The surface this binder covers on the RNA-binding protein YhbY runs from a helix near the N-terminus, across neighbouring strands and loops, to the C-terminal tail. It is rich in lysine and arginine, with a few hydrophobic side chains among them.

The target sequence: MLNGKKRSYLKSLANGIKSTNQIGKDGISKEFLDQLDDQLRAREIVKVTILDNCGIDAKEAANHVCEAIRAEFVQAIGNKFTIYKRNNEKPVIVFPGHEQAKAKDKRTPVSKRLSKKEVNELIAKSKKRPSKKK

The starting design, a helical minibinder of 86 residues: SEEELEDAIMLEIAPKMIEGYANELKETYEEQGMTLEQLKALAEEVKEDEREEFTPEEFGEDMVEIFFKMINERFDEMIAEVEAAQ

The predicted pose of the binder on its target:
């Protein structure tokens, strides 16, 4: 379902998502899966933390969860993973380029031809975006 | 063109992705009491995972080159910040 561009967009959103879901010593129970699926219906994207005493690899845990509740893998870093599931009734996440086609005014993008100078500026911004403040 | 528009969108998204990776790596490092070498290994794992997904066939060679230049630079700086704080 997700192509690489959509997954990349979701990864950019994952930075602002707090992990409020944990997998502990009880592993991945049906109750956990049901609650996670409810959160996905509300927000479409969730982050899960695997506690130290669980012994489960984050990517493997993510794969099992995605298979169980028909979610899509976004990323796994360390002991955390992020998953996505589209709410077809009321989409929450809007993907750029696809969802805005036709309807949106794209005239501004004509000035978005990116030169090597602009690319270097984006790289510089990435380096100094350490935080809003801290 | 549509290609140019997609490139512009990805170049806006890429810094956010990479900053998110760096923040997650630092957070994991702090929360898990990782050694610096473990942090470096995890950072490389993130890049390796992106190599498999951020392919030239889907994104174009130029975009892939730009992305990996950005992630390498940001991760090197993040690691240097952690080193300096020790």

Every structure and binding outcome here is predicted, and none has been measured. Each candidate is built on the running best and compared with it.

We begin with aspartate in place of the binder's Glu24, a first-helix residue that forms salt bridges with the target's Lys47 and Lys80 and rests against Ile77. My read on the prediction: probably a gain in affinity, so Asp24 enters the running best. It keeps the Lys47 bridge and Ile77 contact, and now packs against Lys80. The shorter acid may let the helix sit more snugly, since the binder's Gly20 gains a backbone hydrogen bond to the target's Asn15.

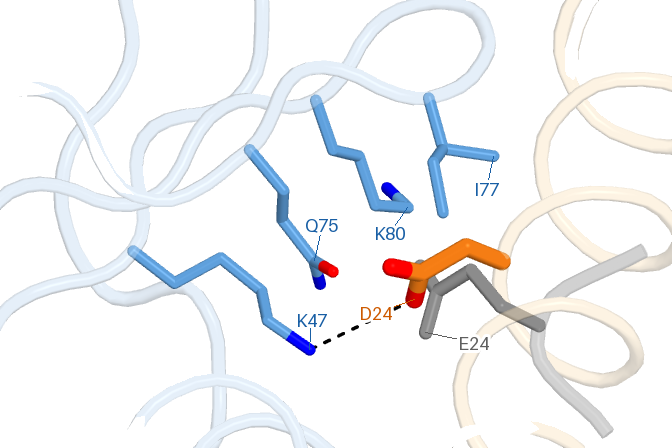
Aspartate in place of Glu24, with the old side chain gray, the new one orange, and target residues Lys47, Gln75, Ile77 and Lys80 blue. Only one of the repeated predictions is pictured each time, with dashes for its possible hydrogen bonds; only those that persist from model to model count as bonds in the text.

Next is lysine in place of Glu6, which pairs with the target's Lys5 and Arg107 from early in the first helix. With this substitution, predicted binding weakens. Both salt bridges disappear, the binder shifts, and the new positive charge sits near target Lys5, where repulsion is a likely cost.

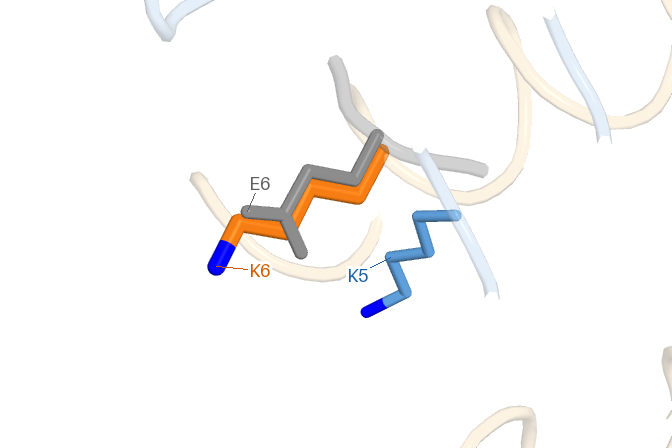
Lysine in place of Glu6 near target Lys5, with the old binder laid onto the new pose.

Farther along that helix, Thr28 nestles against the target's Gly78 and Asn79 and hydrogen-bonds to the latter's backbone and side chain. A candidate puts glutamate here. This variant is predicted to show weaker binding than the running best. Glu28 gains a salt bridge to target Lys80 but gives up the packing and side-chain hydrogen bond with Asn79, suggesting that close fit matters more here than added charge.

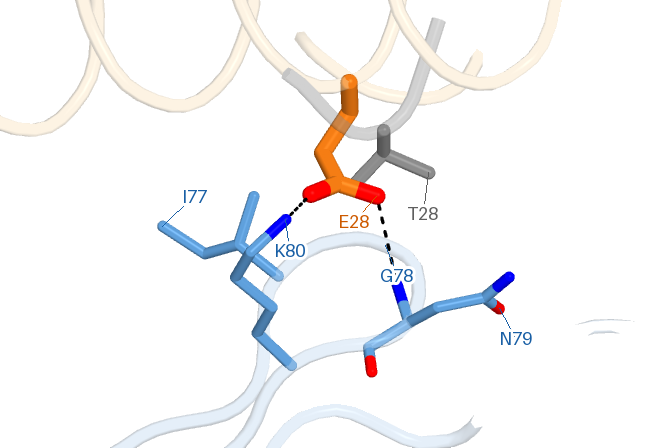
Glutamate in place of Thr28, with target residues Ile77 through Lys80.

Two first-helix substitutions arrive together: serine in place of Pro15, which has no stable target contact, and arginine in place of Gln32, which leans on the target's Asn79. As far as predicted binding goes, the pair is beneficial, and both are carried forward. Arg32 keeps that contact and adds a salt bridge to target Asp52. Ser15 makes no lasting contact at this stage, though removing a proline may steady the helix. Either or both could be responsible.

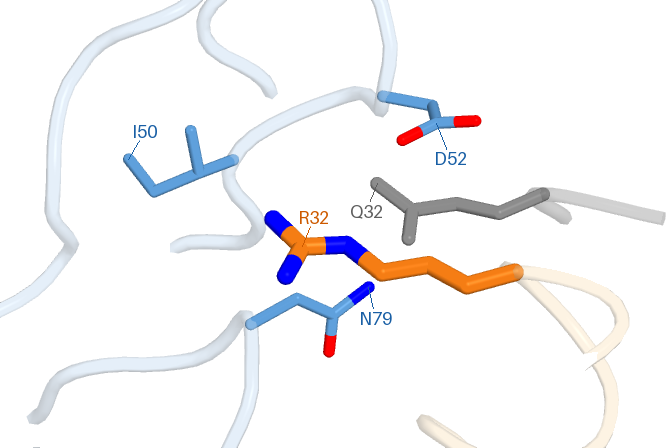
Arginine in place of Gln32, with target residues Ile50, Asp52 and Asn79.

In the third helix, a candidate tries glutamate in place of Asp62, which has no consistent partner on the target. My read: probably no real difference in predicted affinity, so Asp62 stays. The longer acid carries the same charge and finds no partner either.

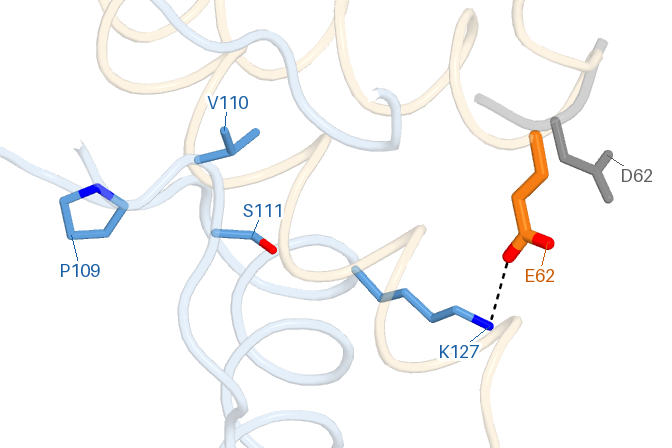
Glutamate in place of Asp62, with target residues Pro109, Val110, Ser111 and Lys127.

Then comes leucine in place of Phe54, a binder loop residue that only grazes the target's Ser8. With leucine, modelled binding holds steady, and the running best is unchanged. The contact remains marginal, so the aromatic ring seems to contribute little that leucine cannot.

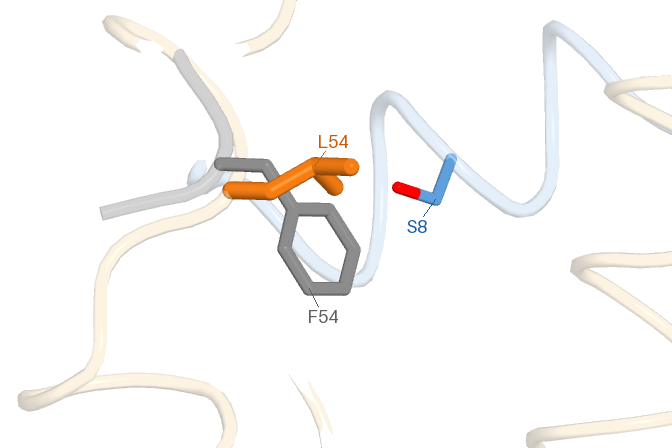
Leucine in place of Phe54, beside target Ser8.

Back on the first helix, the substitution is alanine in place of Leu25, which lies against the target's Ile77. This variant is expected to bind on par with the running best, and it is not kept. Ala25 hardly reaches Ile77, but the binder's Tyr21 and Asp24 also cover that residue, which may make the leucine dispensable.

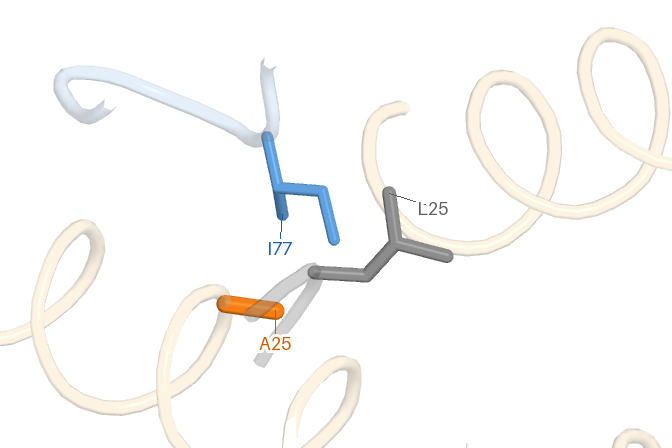
Alanine in place of Leu25, beside target Ile77.

The second helix gets proline in place of Glu53, whose carboxylate pairs with the target's Arg7 and Lys11. For predicted binding, this is strongly detrimental. Pro53 holds no steady contact, and the binder's Glu58 loses its hydrogen bond to the backbone of target Gly4. The missing salt bridges probably hurt, and proline may also distort the helix leading into the loop.

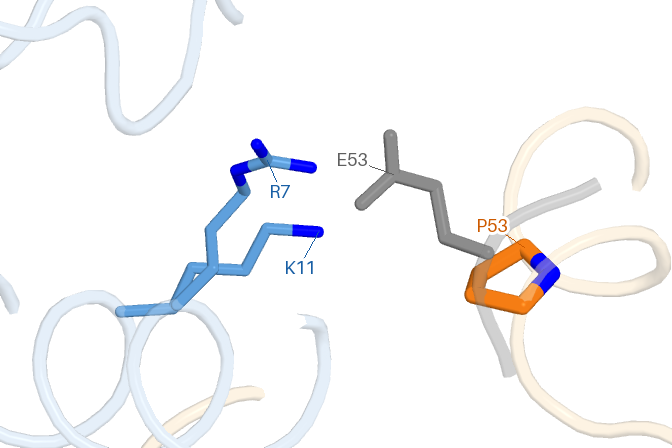
Proline in place of Glu53, with target residues Arg7 and Lys11.

Another candidate has serine in place of Met17, a first-helix side chain lying across the target's Ser8, Lys11 and Ser12. My read on this prediction: probably a loss in affinity. Ser17 still touches Lys11 and hydrogen-bonds to the backbone of both target serines. Those bonds apparently cannot replace the surface a long, flexible methionine covers.

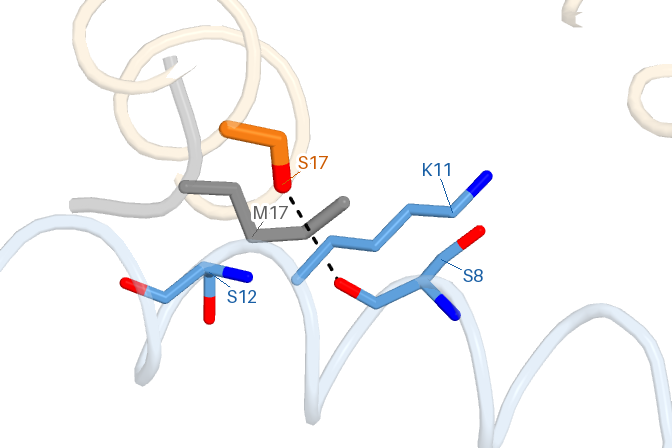
Serine in place of Met17, with target residues Ser8, Lys11 and Ser12.

Glycine in place of Lys16, which rests on the target's Ser12, now comes together with alanine in place of Leu25, the residue against target Ile77. With both, computed binding stays about level, and neither is adopted. Gly16 only brushes the target's Ser12 and Asn15, and Ala25 again scarcely meets Ile77. Since the alanine was neutral alone, the lysine's contact also looks expendable.

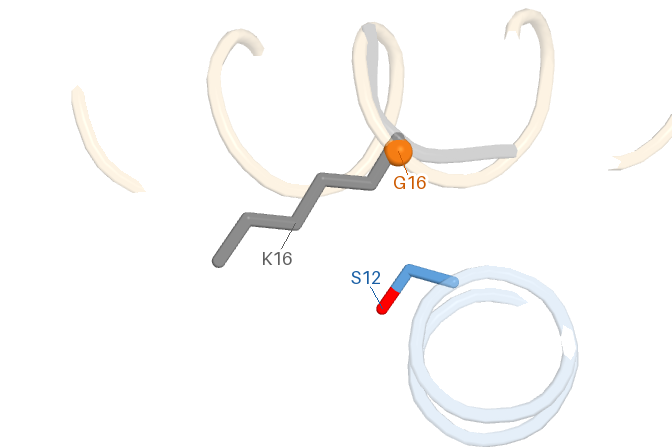
Glycine in place of Lys16, beside target Ser12.

In the binder's loop, arginine goes in place of Glu58, which sits against the target's Gly4 and Lys5 and hydrogen-bonds to their backbone. This variant is expected to bind far more weakly than the running best. Arg58 makes no stable contact, and neighbouring Phe59 loses touch with target Gly4. The start of a helix exposes backbone NH groups and a partial positive charge, which likely suit a carboxylate much better than arginine.

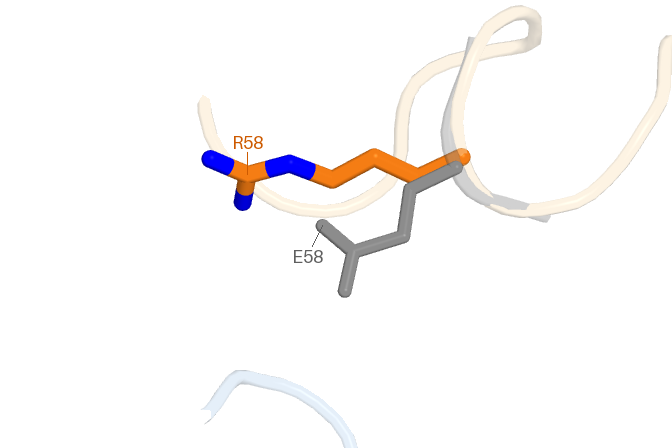
Arginine in place of Glu58, with the old binder laid onto the new pose and no target residue close enough to be drawn.

The same exchange is tried on the first helix, with arginine in place of Glu31, which hydrogen-bonds to the target's Asn79 and pairs with Lys80. As far as modelled binding goes, it is highly detrimental. Arg31 merely skims the target's Thr49, Leu51, Asp52 and Asn79, while the binder's Asp24 and Thr28 lose packing nearby. Reversing the charge beside target Lys80 seems to loosen the whole patch.

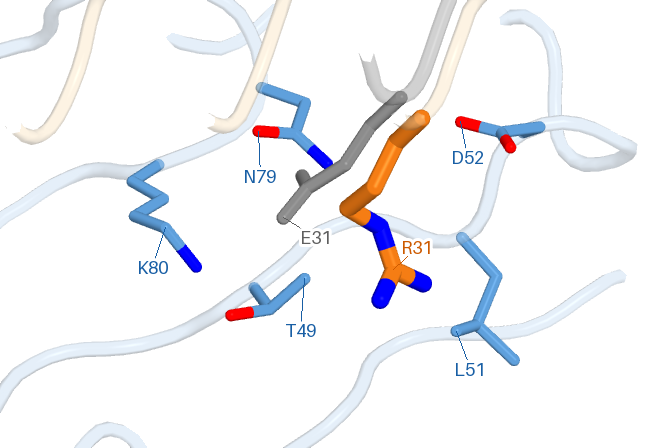
Arginine in place of Glu31, with target residues Thr49, Leu51, Asp52, Asn79 and Lys80.

Serine in place of Thr28 revisits the residue tucked against the target's Gly78 and Asn79. My read: probably lower affinity, going by the prediction. Ser28 preserves the hydrogen bonds but, like glutamate earlier, no longer packs against Asn79. That points to threonine's methyl group as a useful part of the fit.

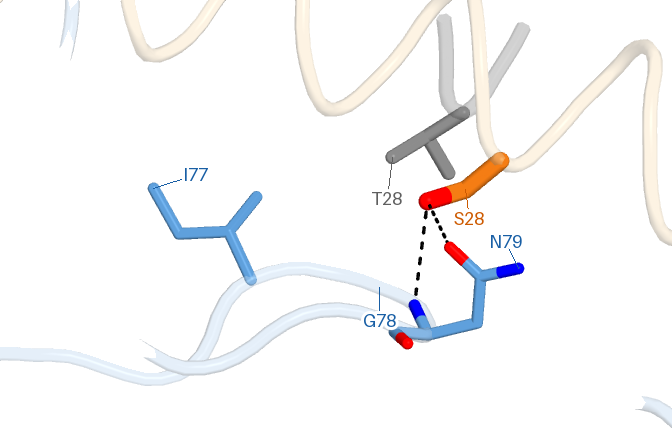
Serine in place of Thr28, with target residues Ile77, Gly78 and Asn79.

Midway along the first helix, we try valine in place of Gly20, whose backbone hydrogen-bonds to the target's Asn15. With valine, predicted binding weakens sharply. Val20 presses on the target's Ala14 and Asn15, the hydrogen bond goes, and the binder's Glu19 and Asp24 lose contacts. The helices probably approach too closely here to accommodate a branched side chain.

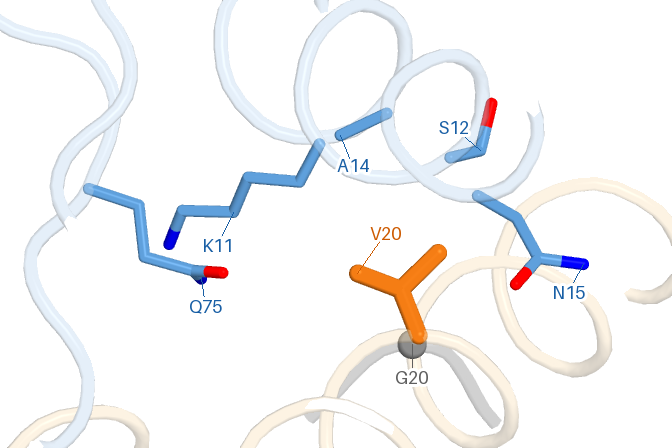
Valine in place of Gly20, with target residues Lys11, Ser12, Ala14, Asn15 and Gln75.

Near the binder's N-terminus is threonine in place of Glu3, which has no settled target contact in the running best. This variant is expected to bind about as well, and Glu3 remains. Thr3 is equally unengaged, so there seems to be little to lose or gain in this pose.

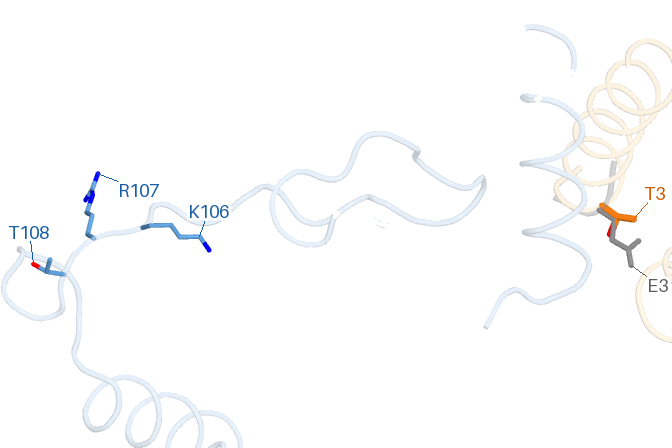
Threonine in place of Glu3, with target residues Lys106, Arg107 and Thr108.

Now consider phenylalanine in place of Tyr21, whose ring extends from the first helix to the target's Lys11 and Ile77. For predicted binding, this is beneficial, and it becomes the running best. Phe21 keeps the same partners, while the pose shifts and the binder's Glu3 gains salt bridges to the target's Arg107 and Arg113. Dropping the hydroxyl may avoid burying an unpaired polar group, though the local contacts alone don't explain the gain.

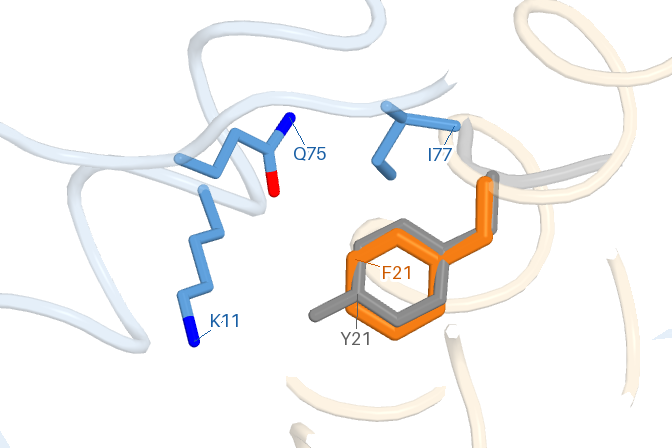
Phenylalanine in place of Tyr21, with target residues Lys11, Gln75 and Ile77.

That candidate is the overall best, carrying Ser15, Phe21, Asp24 and Arg32. It is predicted to bind far better than the starting design, with a confidently modelled interface in which Ser15 now hydrogen-bonds to the backbone of target Ser126.

Its sequence: SEEELEDAIMLEIASKMIEGFANDLKETYEERGMTLEQLKALAEEVKEDEREEFTPEEFGEDMVEIFFKMINERFDEMIAEVEAAQ

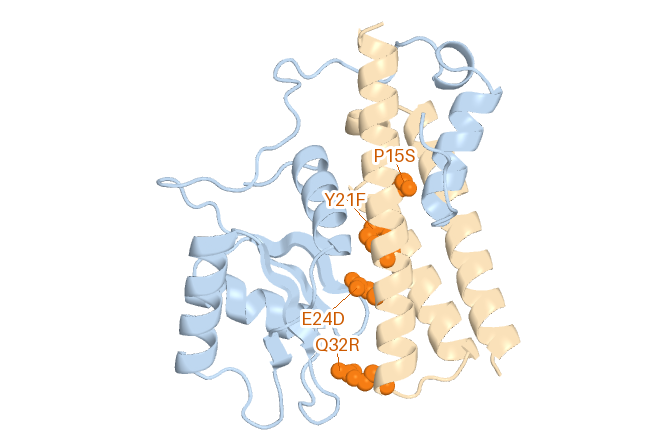
The whole final complex, with the target pale blue, the binder pale orange, and side chains that differ from the start as orange spheres.

Against this target, the predictions favor acids placed at particular basic sites: binder Glu6 by target Arg107, the short Asp24 by Lys47, Glu31 by Lys80, Glu53 by Arg7 and Lys11, and Glu58 at the start of the target's first helix. The target's Asp52 offers a partner for a positive residue, although Arg32 was only tried together with Ser15.

They also favor a close fit along the binder's first helix: methionine's reach at position 17, glycine at 20, a plain aromatic ring at 21, and threonine's hydroxyl and methyl at 28. Binder positions 3, 16, 25, 54 and 62 tolerate the substitutions tried. What the predictions advise against is positive charge at 6, 31 or 58, proline at 53, bulk at 20, and trading snug packing at 17 or 28 for polar contacts alone.